Designing an antibody against a Bacillus transposase

Our target is a Bacillus transposase, an enzyme that moves segments of DNA, and the sequence may represent just one domain of it. The site we are looking at spans two helical stretches and a short loop, offering acidic side chains on one helix, basic ones in the loop, and a small hydrophobic patch.

Here is the target: MKNHTRNSKGQLLQTNKKWSHLKQKQSETVSNWLREAYIEKIKVHNRRVKPREHEDVLEKVMSKIYDREIWIPDYEVEKYYKGKINKWYNKHISLEEKNDKKEQI

And here is the starting antibody Fv: VH: QVHLQQSGAELLRPGTSVKMSCKASGYTPSNLQIGWTKQRPGHGLEWIGDIVFLSGLVNYNEKFKGKATLTADKSSSTAYMQFSSLTSEDSAIYYCARLRLFPRGSIVMAYWGQGTSVTVSS VL: DIILTQDELSNPVTSGESVSISCRSSKSLLNDEGVNRLNWFLQRPGQSPQLLIYLASERFSGVSDRFSGSGSGTDFTLEISRVKAEDVGVYYCQQSLDEQYTFGGGTKLEIK

The two are predicted to dock like this:
């Protein structure tokens, strides 16, 4: 009868839902949460993010996913995140380089 | 280009402490990070540690833990390094440098201050 | 600690010639992403160090293309073509593989 079950942390116990099955507003919201949390880690440490810090980002965002009752497995969120972090890192570095060049007047 | 201005030369006695400063001027990025190095004649360059202004997190060279204390004041864009229990081996030029994050996770001391000369004499 | 060894240059270099400066590491500086964590600095007499090369081969902004870095793993080279008087000073390699950064002992460049 029930198609979805969550554990005490809100994680889906049984689902085949993919990232591509999220509504556009949901995927954009989760993507922004991931990007903001990732960039915050870079700013706090001023280095590339280490494995434990990736886990912190994912845990924080999964908590928000649970609170909003967004139906997506944690491994799909992790897969999306890992596929994006290099682009987010490079964009952050490019913005910092642009700012440094403006100070060379 | 970020300019780093260090505090003036110090002449000190053994057993005392010193606190030197490094002020960043010009456009300062939100994630400012300042590192410190020691240069003694005949000993080359030795990294001491660095501090991230936003978080206050410090990464120390293990050799300098308990000897050096790094702090930062975000409002004035100034980093400080304090050395305790001075000996003649602490006589050196101390440089601050802004660490910059580059592609592929490279962190490099890209811009250097002019140095602070410390002389410890009995 | 990762030890970086730099050899001395035997003799002063003739202006306009090329010179190679070596840096050898006690441990591979190639990380698990295939990137060499080795930097080069120049310290001119009476001046602060300045960054020349990062990631073994990337020139820092404003550095002359006469400076070229190469090498991988444990063996690295800084090449200086058409050596000029302004190139006089001490060249340091520095590793950033882990958070415990170390410098080489330096290589002094003099022009006869």
């Amino acid at each position: 009868m029930k198609n979805h079950t969550r554990n005490s942390k809100g994680q889906l116990l049984q689902t085949n839902k993919k990232w591509s099955h999220l509504k556009q507003k949901q995927s954009e919201t989760v993507s922004n949460w991931l990007r903001e949390a990732y960039i915050e880690k870079i700013k706090v440490h001023n280095r590339r993010v280490k494995p434990r810090e990736h886990e912190d980002v994912l845990e924080k965002v999964m908590s928000k996913i649970y609170d909003r009752e967004i139906w997506i497995p944690d491994y799909e969120v992790e897969k999306y995140y890992k596929g994006k972090i290099n682009k987010w890192y490079n964009k952050h570095i490019s913005l910092e380089e642009k700012n440094d060049k403006k100070e060379q007047i | 280009q970020v300019h780093l201005q260090q505090s003036g030369a110090e002449l000190l006695r053994p057993g005392t402490s010193v606190k030197m400063s490094c002020k960043a001027s010009g456009y300062t990025p939100s994630n400012l990070q300042i590192g410190w190095t020691k240069q003694r004649p005949g000993h080359g360059l030795e990294w001491i540690g660095d501090i991230v202004f936003l978080s206050g997190l410090v990464n120390y060279n293990e050799k300098f833990k308990g000897k050096a204390t790094l702090t930062a004041d975000k409002s004035s864009s100034t980093a400080y390094m304090q050395f305790s229990s001075l000996t003649s081996e602490d006589s050196a030029i101390y440089y601050c440098a802004r660490l910059r994050l580059f592609p592929r996770g490279s962190i490099v001391m890209a811009y250097w201050g002019q140095g602070t000369s410390v002389t410890v004499s009995s | 600690d990762i030890i970086l060894t730099q050899d001395e240059l035997s003799n002063p270099v003739t202006s306009g010639e090329s010179v190679s400066i070596s840096c050898r590491s006690s441990k591979s500086l190639l990380n698990d992403e295939g990137v060499n964590r080795l930097n080069w600095f120049l310290q001119r007499p009476g001046q602060s160090p300045q960054l020349l090369i990062y990631l073994a081969s990337e020139r820092f902004s404003g550095v002359s293309d006469r400076f070229s870095g190469s090498g991988s793993g444990t063996d690295f080279t800084l090449e200086i073509s058409r050596v000029k008087a302004e190139d006089v000073g001490v060249y340091y390699c520095q590793q950033s593989l882990d958070e415990q950064y170390t410098f080489g002992g330096g290589t002094k460049l003099e022009i006869k």

Antibody residues are labelled heavy or light, and all others belong to the target. Numbering runs sequentially along each chain, without an antibody scheme. All the structures and binding outcomes that follow are computational predictions, not measured results.

At the start, heavy CDR3 reaches the target's Tyr89, Ile93 and Asp100, the other heavy loops gather around Asn46, and light Glu33 pairs with Arg48. Each step applies one or two script-chosen swaps to the running best and is judged against it.

Step 1. We begin with heavy Leu101Phe, which ranks lower. This CDR3 leucine nestles among the target's Asn46, Arg47, Tyr89 and Ile93. With phenylalanine the model finds no reliable pose, suggesting that a broad, rigid ring fits the space poorly.

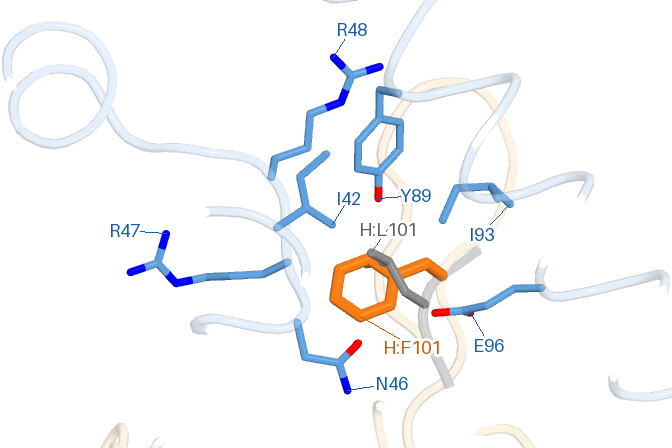
Heavy Leu101Phe, with the old side chain in gray, the new one in orange, and target residues including Asn46, Arg47, Tyr89 and Ile93 in blue. Throughout, dashed lines are the polar contacts of just the one model drawn; the text goes by what most predictions agree on, which may be fewer bonds.

Step 2. Heavy Leu54Asp with heavy Pro103Val underperforms in silico. The CDR2 leucine lies against Lys43, and the CDR3 proline against Ile93. Aspartate gives up hydrophobic surface and valine loosens the backbone, but the variant cannot be placed with confidence, and either swap could be responsible.

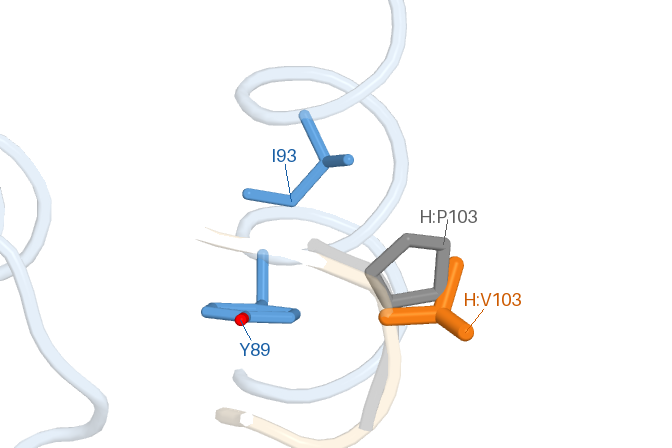
Heavy Pro103Val beside target Tyr89 and Ile93.

Step 3. Next, heavy Thr28Asn and heavy Leu57Lys together are predicted to diminish binding. The CDR1 threonine only grazes Glu103, while the CDR2 leucine rests on His45. Lysine may be unwelcome near the target's basic loop, though we have no dependable pose to check.

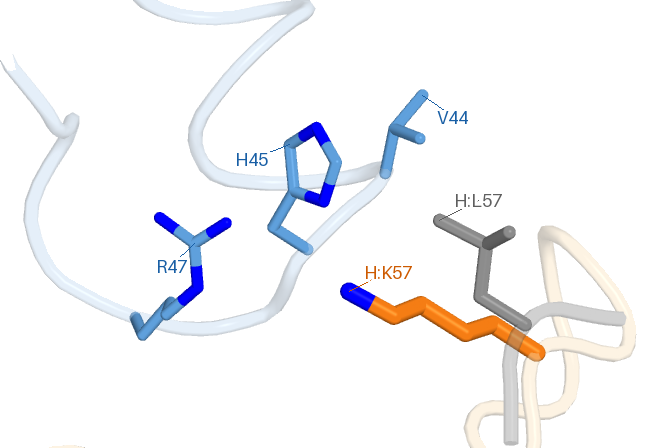
Heavy Leu57Lys with target Val44, His45 and Arg47.

Step 4. Combining heavy Tyr27Phe and heavy Gly105Leu, we come out behind in the prediction. The CDR1 tyrosine contacts Asn99 and Glu103, and the CDR3 glycine hydrogen-bonds through its backbone to Tyr89. One swap removes a hydroxyl and the other adds bulk, but the resulting pose is too uncertain to show which matters.

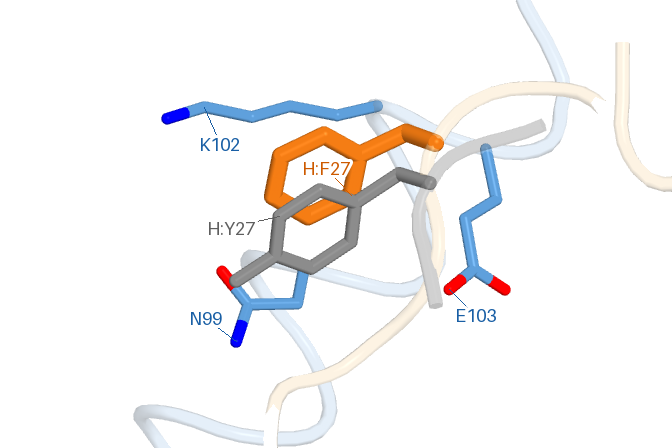
Heavy Tyr27Phe near target Asn99, Lys102 and Glu103.

Step 5. Heavy Ser30Thr ranks about level. This CDR1 serine merely brushes Lys43, and threonine keeps no lasting contact, so an extra methyl group seems to matter little here. The starting design is still our running best.

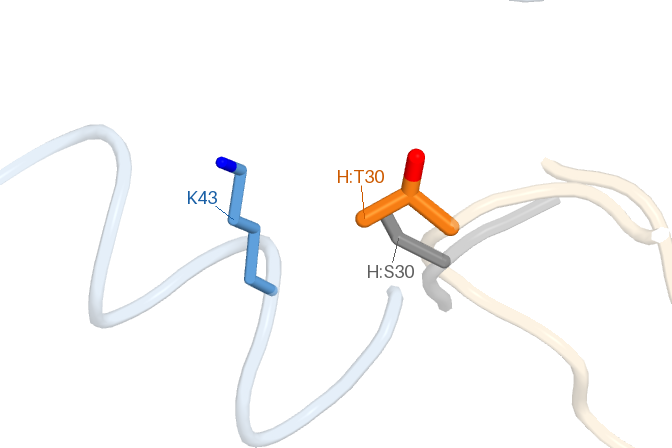
Heavy Ser30Thr next to target Lys43.

Step 6. Heavy Arg100Lys with heavy Pro103Arg, both in CDR3, is predicted to bind better. The original arginine leans on Glu97 and forms a salt bridge with Asp100, whereas lysine bridges to both. Heavy Arg103 only skims Tyr89 and Ile93, giving up the proline's packing, and the backbone of heavy Leu99 gains a hydrogen bond to Asn46. Better charge pairing may contribute, but neither swap is tested alone. We carry both forward.

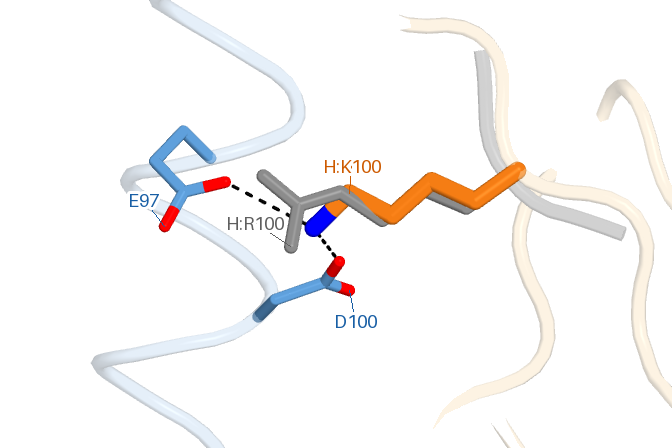
Heavy Arg100Lys with target Glu97 and Asp100.

Step 7. Heavy Leu101Asn ranks far lower. In the running best, this leucine sits against Arg47, Tyr89 and Ile93, and the asparagine variant has no trustworthy pose. Asparagine is similar in size but polar. Taken with step 1, that suggests the patch needs both hydrophobic character and a suitable shape.

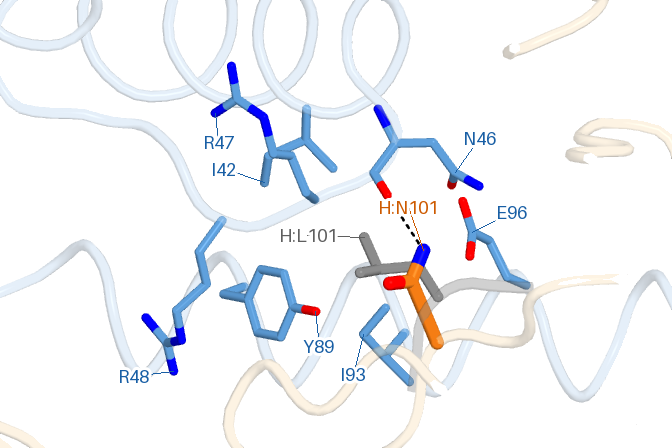
Heavy Leu101Asn among target Asn46, Arg47, Tyr89 and Ile93.

Step 8. Now take heavy Gly105Gln and light Glu33Trp, which come out far behind in the prediction. Glutamine adds a side chain where the backbone meets Tyr89, and tryptophan removes the light CDR1 charge that pairs with Arg48. Either could hurt, and the model settles on no convincing arrangement.

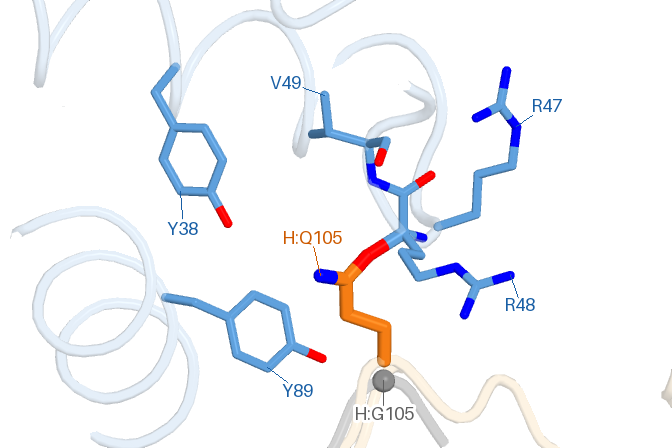
Heavy Gly105Gln with target Tyr38, Arg47, Arg48, Val49 and Tyr89.

Step 9. Heavy Lys100Arg with heavy Tyr111Leu leaves the ranking essentially unchanged. The restored arginine only grazes Asp100, without lysine's salt bridges, and leucine loses the CDR3 tyrosine's faint contacts with Asp100 and Gln104. New packing elsewhere, including heavy Phe102 on Glu97, may compensate. So we should be wary of crediting step 6 to lysine alone. The running best stays.

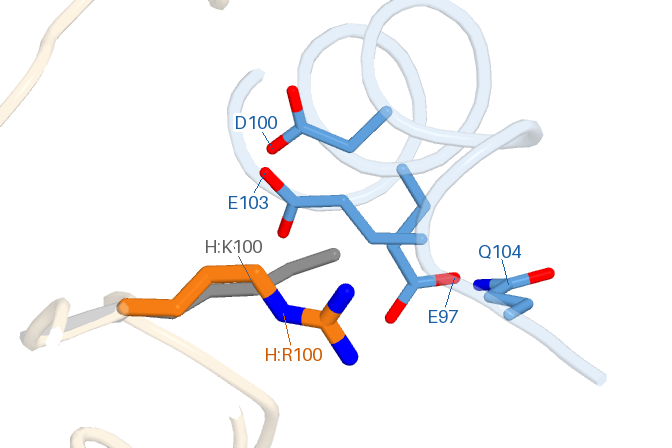
Heavy Lys100Arg alongside target Glu97, Asp100, Glu103 and Gln104.

Step 10. With heavy Leu99Thr and light Glu33Gln, the design is predicted to bind worse. Threonine preserves the CDR3 backbone hydrogen bond to Asn46. Glutamine, shaped like glutamate but neutral, loses the salt bridge to Arg48. The missing charge is a plausible cause, although the threonine may also play a part.

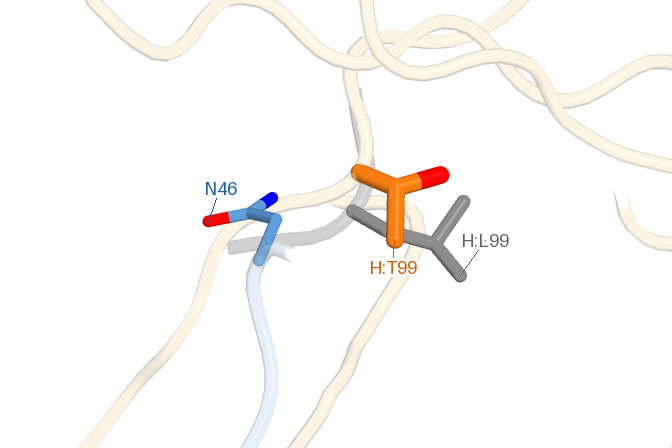
Heavy Leu99Thr beside target Asn46.

Step 11. Heavy Asn31Leu plus heavy Phe102Ile underperforms badly in silico. The CDR1 asparagine touches Lys43 and hydrogen-bonds to Asn46, while the CDR3 phenylalanine's backbone bonds to Tyr89. Leucine might crowd its polar surroundings, or isoleucine, branched close to the backbone, might distort its loop. Without a credible pose, both remain guesses.

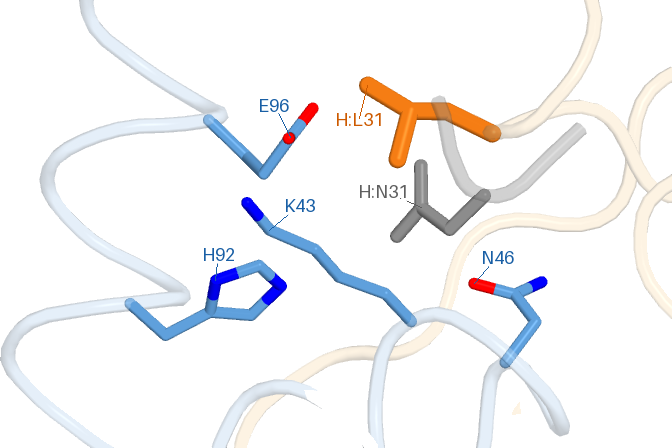
Heavy Asn31Leu, laid onto the earlier design's pose, with target Lys43, Asn46, His92 and Glu96.

Step 12. Heavy Asn31Thr comes out roughly even in the prediction. Threonine gives up the contacts with Lys43 and Asn46 and just reaches Glu96. The asparagine's hydrogen bond therefore looks dispensable, though a salt bridge from light Glu99 to Arg47 may offset its loss. We leave this swap behind.

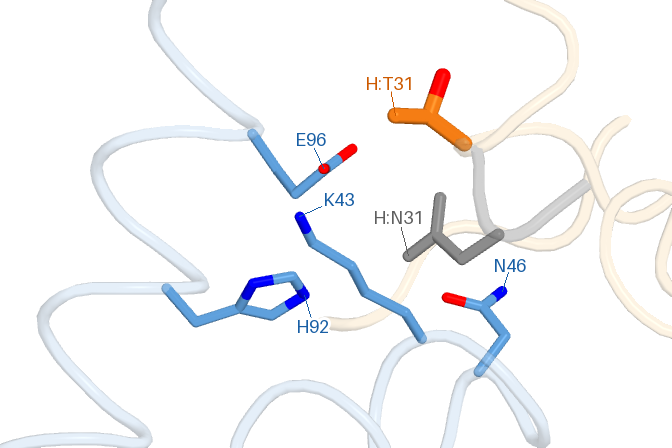
Heavy Asn31Thr near target Lys43, Asn46, His92 and Glu96.

Step 13. Heavy Asn31Gly is predicted to boost binding. The side-chain contacts disappear, and the glycine backbone now hydrogen-bonds directly to the backbone of Lys43. Heavy Leu101 also regains its contact with Asn46. Having no side chain probably lets CDR1 approach in a way the larger residues cannot. This swap joins the running best.

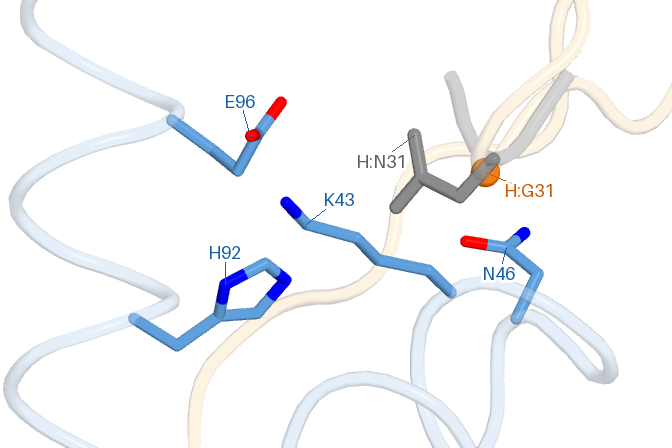
Heavy Asn31Gly with target Lys43, Asn46, His92 and Glu96.

Step 14. Heavy Leu57Val with heavy Leu99Met outperforms the running best in silico. Neither leucine nor valine at heavy position 57 holds a steady contact here, and methionine keeps the same backbone bond to Asn46. The contacts do not explain the gain. Both swaps are kept.

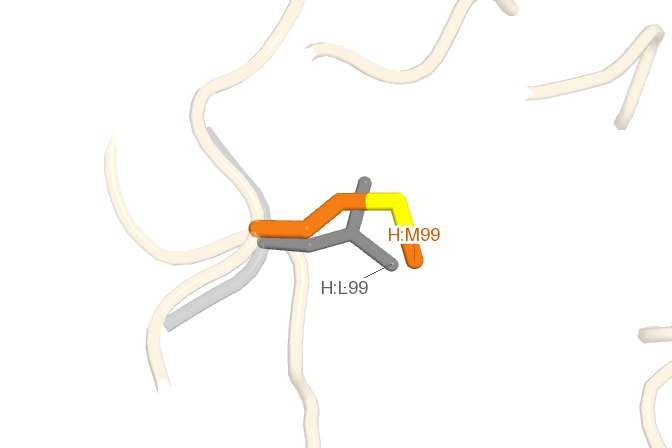
Heavy Leu99Met, with no target residue close enough to be drawn.

Step 15. Heavy Gly105Ser is predicted to bind much worse. Serine retains the backbone bond to Tyr89 and presses against Arg48, but neighbouring heavy Arg104 loses its own backbone bond to Arg48. Even a small side chain appears to disturb how this loop sits.

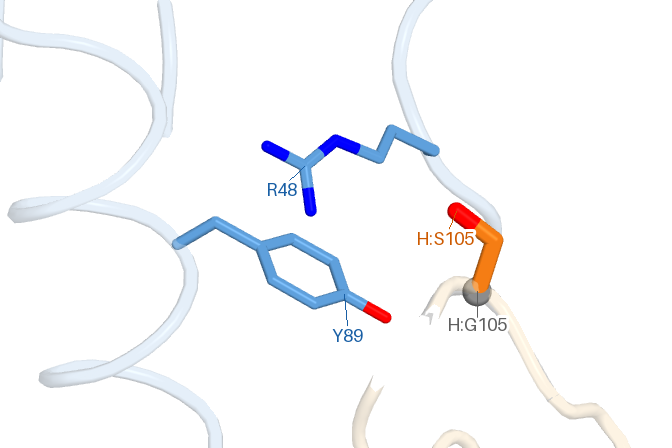
Heavy Gly105Ser beside target Arg48 and Tyr89.

Step 16. Heavy Gly105Pro ranks much lower. Proline also lies against Arg48, and now the bond to Tyr89 disappears along with the one from heavy Arg104 to Arg48. Proline restricts the backbone and lacks an amide hydrogen, but since serine also fares poorly, the shared problem is probably a loss of the room or flexibility that glycine provides.

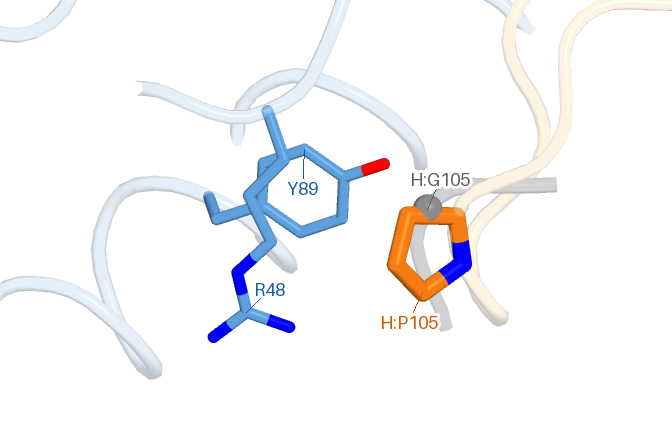
Heavy Gly105Pro with target Arg48 and Tyr89.

Our overall best is the design from step 14, which ranks far higher than the start and has a confidently predicted interface. It carries Asn31Gly, Leu57Val, Leu99Met, Arg100Lys and Pro103Arg, all on the heavy chain.

Here is its sequence: VH: QVHLQQSGAELLRPGTSVKMSCKASGYTPSGLQIGWTKQRPGHGLEWIGDIVFLSGVVNYNEKFKGKATLTADKSSSTAYMQFSSLTSEDSAIYYCARMKLFRRGSIVMAYWGQGTSVTVSS VL: DIILTQDELSNPVTSGESVSISCRSSKSLLNDEGVNRLNWFLQRPGQSPQLLIYLASERFSGVSDRFSGSGSGTDFTLEISRVKAEDVGVYYCQQSLDEQYTFGGGTKLEIK

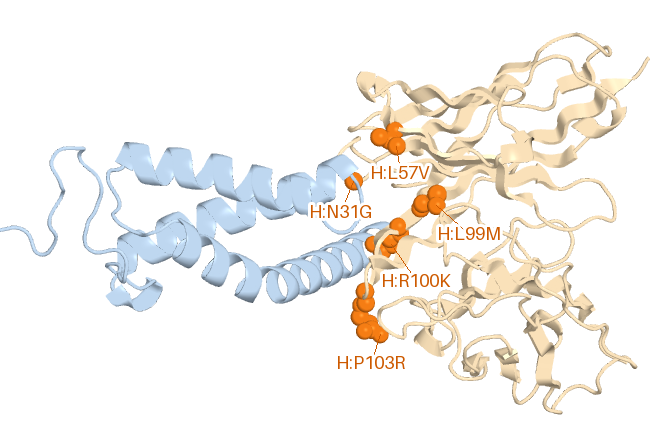
The whole final complex, with the target in pale blue, the antibody in pale orange, and side chains that differ from the start as orange spheres.

So what does this target want? The predictions favor an interface built around heavy CDR3, with a medium-sized aliphatic side chain, heavy Leu101, against Tyr89 and Ile93. They favor glycine at heavy positions 31 and 105, where the backbone itself bonds to the target. Further backbone bonds come from heavy Met99, Phe102 and Arg104, while polar heavy Gln33 meets Asn46 and hydrophobic heavy Val52, Leu54 and Ile107 cover the target's His45, Val44 and Arg47.

They also favor complementary charge, although that evidence comes only from modelled contacts and paired swaps: basic residues at heavy positions 98 and 100 facing Asp100, and an acid at light position 33 facing Arg48. On these predictions, we should be cautious about neutralizing that acid, and avoid an aromatic or polar replacement for heavy Leu101 or any side chain at heavy position 105.